The site on the damage-inducible protein DinB from Gammaproteobacteria poses a problem of mixed chemistry. Its helices present aromatic and aliphatic side chains among charged and polar ones, so a binder must cover hydrophobic surface while accommodating groups that need water or a hydrogen-bonding partner.

Target sequence: MQFAKAFQYKKWANRNLLDYGEQQFSKLPESDGTFFIRILNHTTVVDSLFISRILGEPEKYRGDNTVETPTLSALRDTMNLNDSWLVHYAESAS

Starting design, a 76-residue minibinder: MNFLQEALLTLANAVKIFSRLDEKANEKIREEIKEEVDEIEDEEIKRFLRRLVDIAKGKAAQELLRRFVRRARELQ

Co-folded model of the target and the binder:
């Protein structure tokens, strides 16, 4: 898969997972909902660390996840920001 | 860094979580998804998604997996 297409697939994937999670959350045990959020949060924290490295900026996170579990809404905002940045980065590099 | 692999690993975890909502897999849909996966050209993606076909149980997990399969085909 082309470099830019991989990032486009990733952005699409994350949005679809968030949408599906939002639709199914009331049916999930609390522990499954938390785990789902934390898996996605790990992905976007790693993305943020990569973005900081590209920009030469201080890292926002001390590890590969956060102590607190974000809300789904906060997670969605963070993921959209990082995924959009990465897609534009990949498109301009190709 | 393999950003695509991260997305696929996240999908795998989601499929497992949503399979707990309804553990009864639809065998006809499973076979249809297998056929759709076989049309994926990228061997890494094909292998990964093929493994999830047998794991996905219930409507939510199978529908989610099918969306990912179809999007992968769409982008090639």
């Amino acid at each position: 898969m082309q470099f830019a297409k991989a990032f486009q697939y990733k952005k699409w994937a994350n949005r679809n997972l968030l949408d599906y999670g939002e639709q199914q959350f009331s049916k999930l045990p609390e522990s499954d909902g938390t785990f789902f959020i934390r898996i996605l949060n790990h992905t976007t924290v790693v993305d943020s660390l990569f973005i900081s490295r590209i920009l030469g900026e201080p890292e926002k996170y001390r590890g590969d996840n956060t102590v607190e579990t974000p809300t789904l809404s906060a997670l969605r905002d963070t993921m959209n920001l990082n995924d959009s940045w990465l897609v534009h980065y990949a498109e301009s590099a190709s | 860094m393999n950003f695509l692999q991260e997305a696929l690993l996240t999908l795998a975890n989601a499929v497992k979580i949503f399979s707990r909502l309804d553990e009864k897999a639809n065998e006809k849909i499973r076979e249809e998804i297998k056929e759709e996966v076989d049309e994926i050209e990228d061997e890494e993606i094909k292998r990964f998604l093929r493994r999830l076909v047998d794991i996905a149980k219930g409507k939510a997990a199978q529908e989610l997996l099918r969306r990912f399969v179809r999007r992968a085909r769409e982008l090639q």

All structures and binding outcomes here are computer predictions, not measurements. The binder meets the site mainly through its helices 1 and 4. Each round makes replacements in the template, the best design so far, and is judged against it.

## Round 1: position 71

R71→K is expected to leave binding about the same. In helix 4, lysine lies against the target's Y9 and W12 as arginine does, suggesting that either long, positively charged chain suits these rings. The template keeps R71.

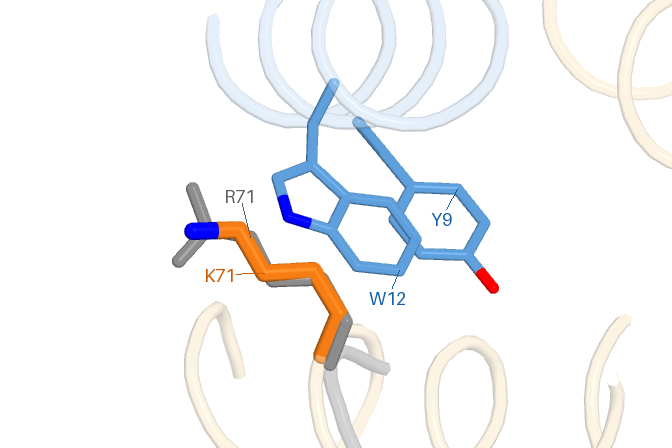
R71→K beside target Y9 and W12, with the old side chain gray, the new one orange and target residues blue. Each close-up shows one of several predicted models, with close polar atoms joined by dashes; some don't hold up in repeat predictions, and the text doesn't count them.

## Round 2: position 68

With F68→A, predicted binding hardly changes. This helix 4 residue loses contact with target A13 and L17 but still touches W12 and keeps its backbone hydrogen bond to Y9. The phenyl ring appears dispensable, although the template retains it.

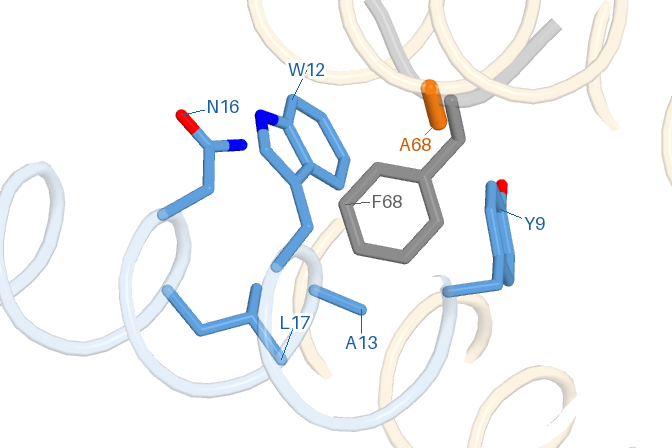
F68→A with target Y9, W12, A13, N16 and L17.

## Round 3: position 13

N13→M is expected to make little difference. Methionine extends from helix 1 to target F35 as well as I39, but hydrogen bonds from binder T10 to target T43 and binder R67 to target N16 disappear. These changes may offset each other, and N13 stays.

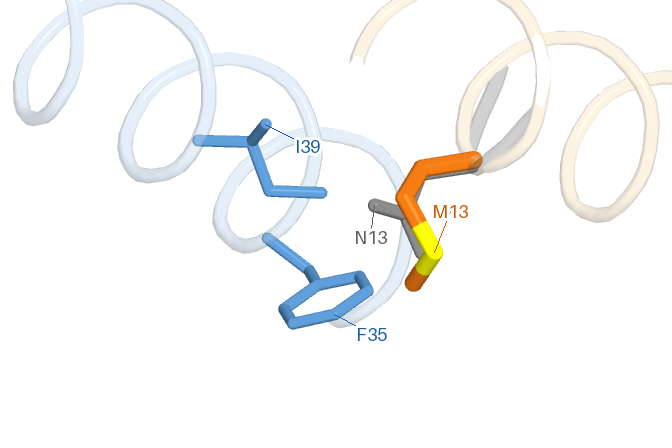
N13→M near target F35 and I39.

## Round 4: position 75

L75→M is expected to help. At the end of helix 4, methionine preserves leucine's contact with target Y9 and the backbone hydrogen bond to K5, while also settling against K5 and Q8. Its flexible, unbranched chain probably follows this surface more closely. M75 enters the template.

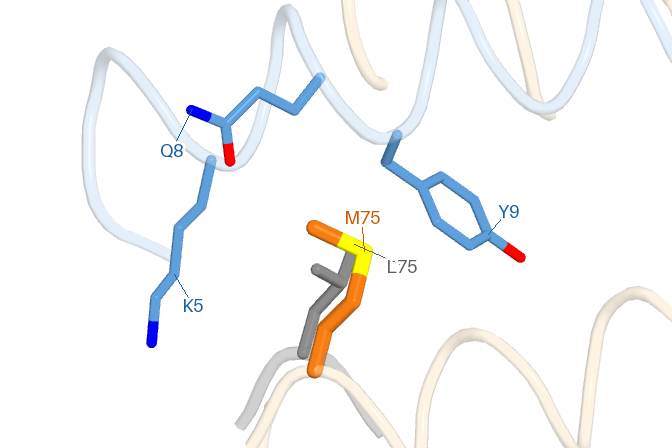
L75→M alongside target K5, Q8 and Y9.

## Round 5: position 71

The R71→F variant is expected to be a much weaker binder and is dropped. Phenylalanine still touches target Y9 and W12, but other contacts lapse, including the backbone hydrogen bond from binder A60 to target Y20. Since lysine is tolerated, the position may need flexibility or positive charge, both of which phenylalanine lacks.

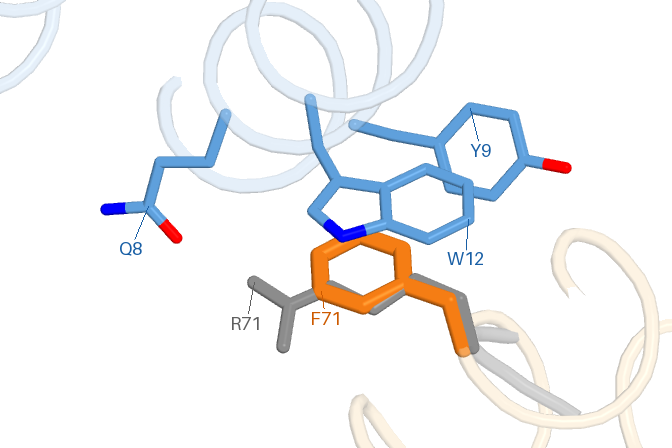
R71→F with target Q8, Y9 and W12.

## Round 6: positions 7 and 21

Together, A7→S + L21→F are expected to hurt. In helix 1, serine trades alanine's contact with target K10 for a hydrogen bond to N14, while phenylalanine meets target K27 and L28 as leucine does. Binder T10 loses its hydrogen bond to target T43. This round cannot apportion the cost, and neither replacement is kept.

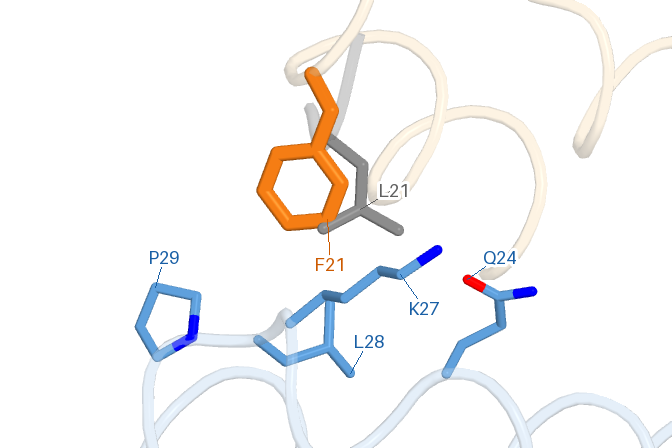
L21→F, one of the paired replacements, with target Q24, K27, L28 and P29.

## Round 7: position 63

E63→D has no appreciable predicted effect. Both acidic side chains only graze target Y20 from helix 4, so shortening the chain presumably sacrifices little. The template is unchanged.

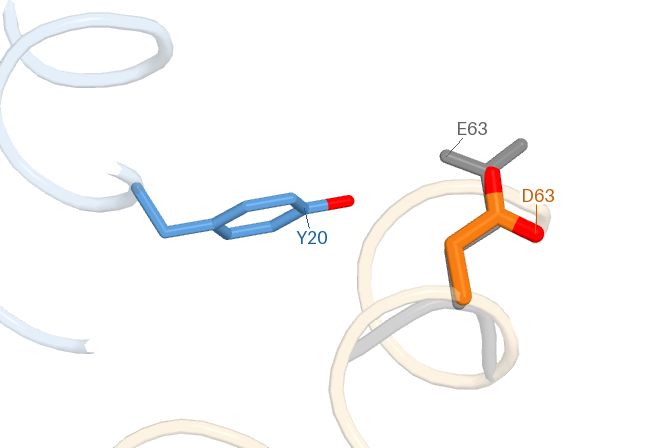
E63→D beside target Y20.

## Round 8: position 68

F68→I is expected to hurt badly and is not adopted. Isoleucine retains contact with target A13 but loses Y9, W12 and L17, along with the backbone hydrogen bond to Y9. Because alanine is tolerated, ring loss alone is an unlikely cause. Branching at the β-carbon, next to the backbone, may crowd the interface or strain helix 4.

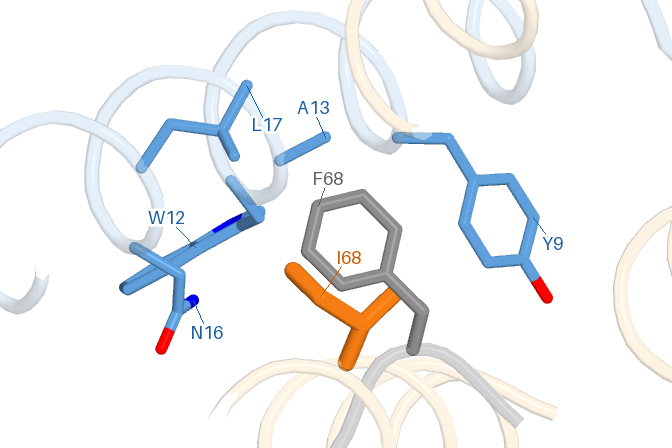
F68→I among target Y9, W12, A13, N16 and L17.

## Round 9: position 49

Predicted binding is essentially unaltered by L49→I. Leucine in helix 3 only brushes target Y9, and isoleucine makes no lasting target contact, so the position seems peripheral. L49 remains.

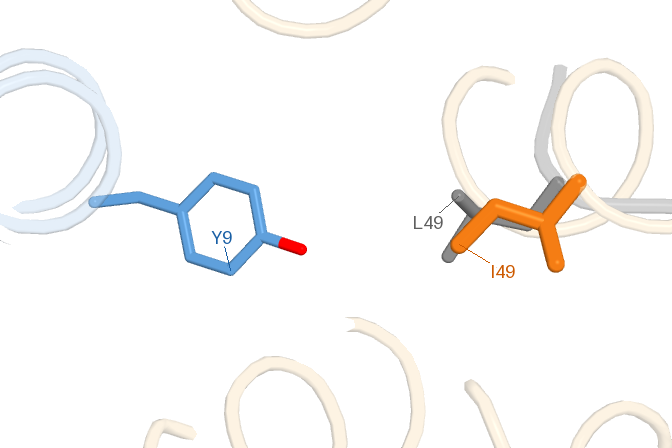
L49→I near target Y9.

## Round 10: positions 11 and 20

L11→T + R20→H is expected to give a weaker binder. Both lie in helix 1, where position 11 is marginal to target L17 before and after. Histidine touches and hydrogen-bonds to target D32, but arginine's salt bridge is gone. Lost charge pairing could be responsible, as could the smaller, more polar threonine. Both are discarded.

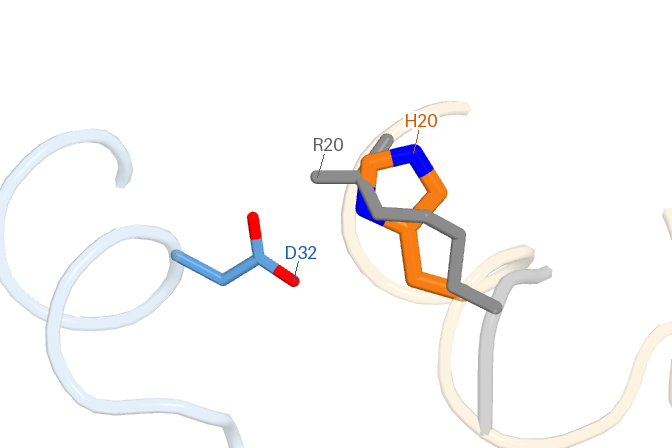
R20→H, one of the paired replacements, with target D32.

## Round 11: position 64

L64→I is expected neither to help nor to hurt. Both isomers rest against target L17 and Y20, suggesting that this part of helix 4 accepts either hydrophobic shape. The template keeps leucine.

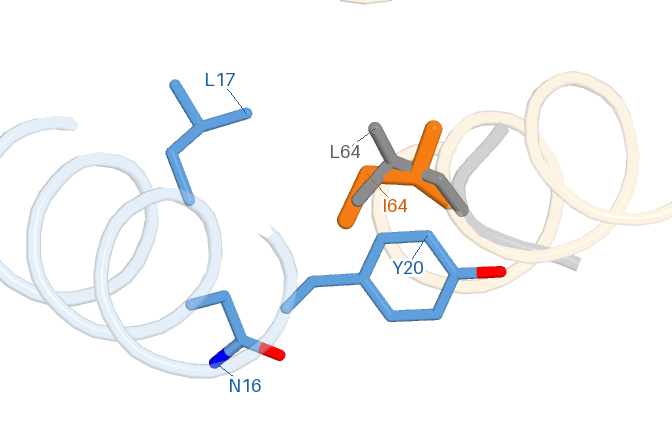
L64→I with target N16, L17 and Y20.

## Round 12: position 68

A far weaker binder is expected from F68→V, which is set aside. Valine gives up phenylalanine's contacts and the backbone hydrogen bond to target Y9, and merely skims N16. New contacts elsewhere do not compensate. Valine shares isoleucine's β-branch, strengthening the inference that this shape fits poorly here.

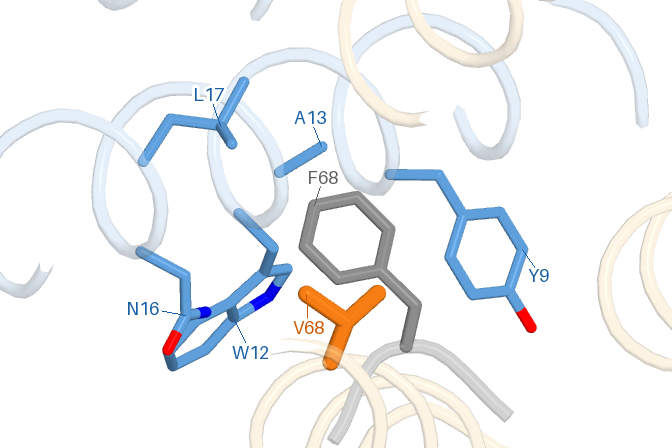
F68→V among target Y9, W12, A13, N16 and L17.

## Round 13: position 18

F18→M is expected to hurt. From helix 1, phenylalanine spans target Y20, Q24, L28 and F36, whereas methionine reaches only Q24 and L28. Losing the aromatic partners suggests that a broad ring fills this space better than a narrow chain. F18 stays.

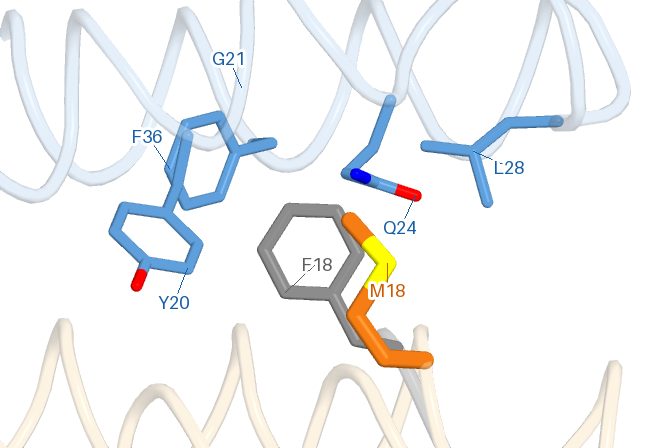
F18→M with target Y20, G21, Q24, L28 and F36.

## Round 14: position 17

With I17→F, binding is expected to hold roughly steady. The ring meets target L28, D32, F35 and F36 from helix 1, just as isoleucine does. Binder E6 gains a salt bridge to target K10 while binder R20 loses its own to D32, possibly an even trade. I17 is retained.

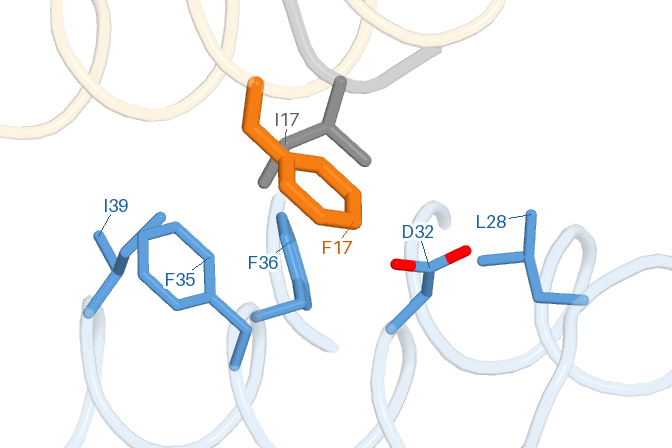
I17→F with target L28, D32, F35, F36 and I39.

## Round 15: position 21

On its own, L21→F is expected to weaken binding. Phenylalanine touches target K27 but no longer L28, and nearby binder F18 loses target F36. The larger ring may disturb the local fit. This replacement could account for the result of round 6, leaving the effect of A7→S unresolved. L21 stays.

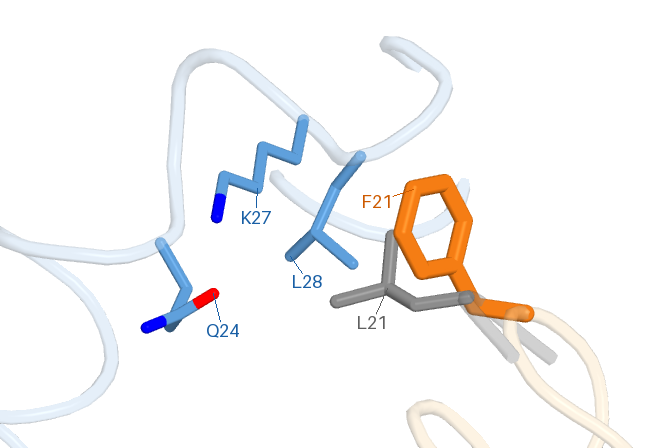
L21→F beside target Q24, K27 and L28.

## Round 16: positions 13 and 72

The design carrying N13→Q + A72→L is expected to be a stronger binder and becomes the template. Glutamine keeps the contact with target I39, and leucine in helix 4 keeps that with Y9. Elsewhere, binder F3 reaches target L86, binder A7 reaches Y9, and binder E6 forms a salt bridge with K10, while a few contacts fade. The larger side chains may improve the fit, but neither can be credited separately.

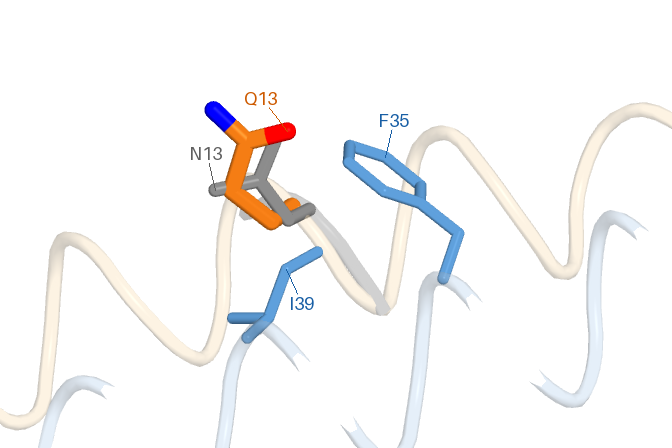
N13→Q, one of the paired replacements, with target F35 and I39.

## Round 17: position 63

E63→F leaves predicted binding much as it is. Like glutamate, the ring stays at the fringe of target Y20. With aspartate also tolerated, neither charge nor size appears decisive here. E63 remains.

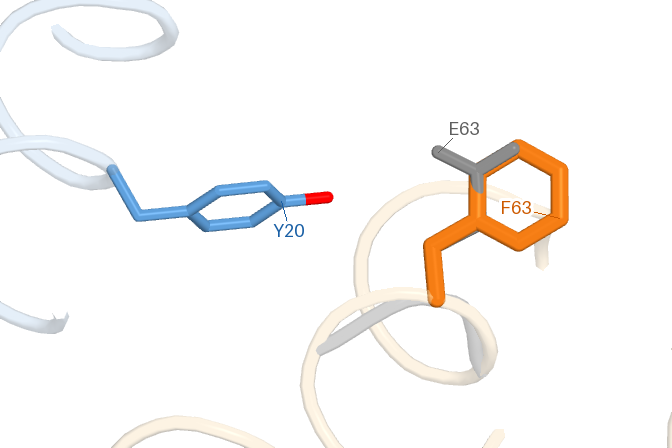
E63→F beside target Y20.

## Round 18: position 68

F68→H is expected to help. Histidine preserves the template's contacts with target W12, A13, N16 and L17, and hydrogen-bonds to both Y9 and N16, where phenylalanine offers only a backbone bond to Y9. Binder R67 gives up its bond to N16, while binder E63 gains one to target Y20. A flat, polar ring without a β-branch plausibly matches this mixed surface. H68 joins the template.

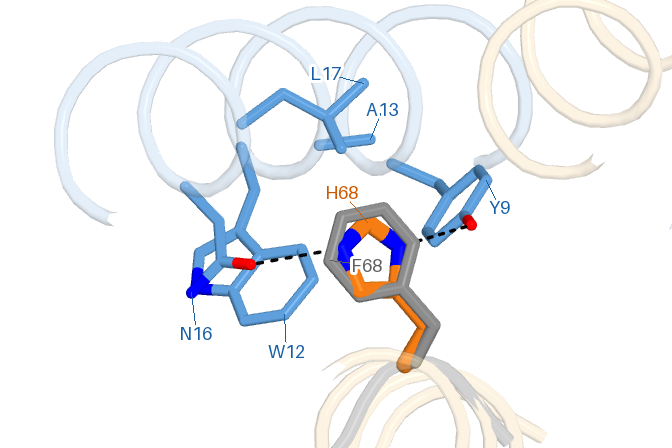
F68→H among target Y9, W12, A13, N16 and L17.

## Round 19: position 13

No real change in binding is expected from Q13→R. Arginine lies against target I39 as glutamine does, and its charge finds no salt-bridge partner. The template keeps Q13.

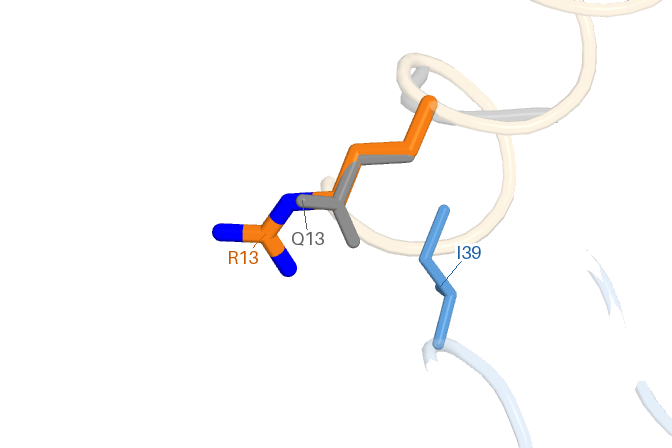
Q13→R near target I39.

## The final design and the target's preferences

The best design is that of round 18, carrying N13→Q + F68→H + A72→L + L75→M. It is expected to be a much stronger binder than the starting design, and its interface is modelled with confidence.

Final sequence: MNFLQEALLTLAQAVKIFSRLDEKANEKIREEIKEEVDEIEDEEIKRFLRRLVDIAKGKAAQELLRRHVRRLREMQ

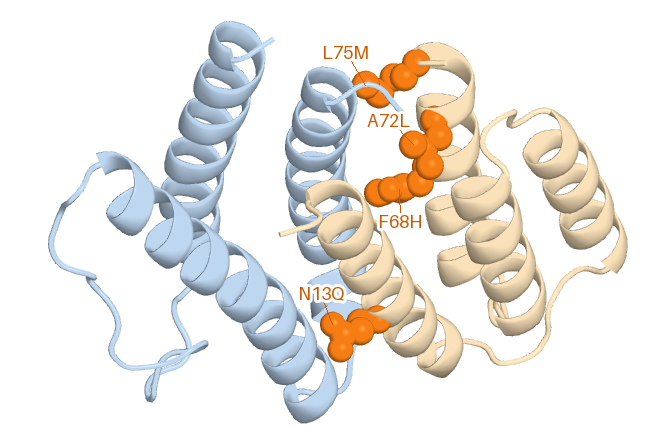
The final complex, with the target pale blue, the binder pale orange and side chains that differ from the start as orange spheres.

On binder helix 4, the predictions favor a polar ring at 68 that both covers the target surface and hydrogen-bonds to Y9 and N16. They also favor methionine at 75 along target K5, Q8 and Y9, a flexible cation at 71 against Y9 and W12, and an aliphatic residue at 64 against L17 and Y20. Leucine at 72 is supported only together with glutamine at 13.

On binder helix 1, they favor an aromatic ring at 18 between target Y20 and F36, leucine at 21 beside K27 and L28, and a hydrophobic residue at 17 against F35 and F36. Arginine at 20, paired with target D32, seems worth keeping, although it is never replaced alone. Binder positions 13, 49 and 63 tolerate the alternatives tried.

The predictions disfavor β-branched residues at binder position 68, phenylalanine at 71 or 21, and methionine at 18. Overall, they favor side chains that match the local shape and polarity of the target over added hydrophobic bulk alone.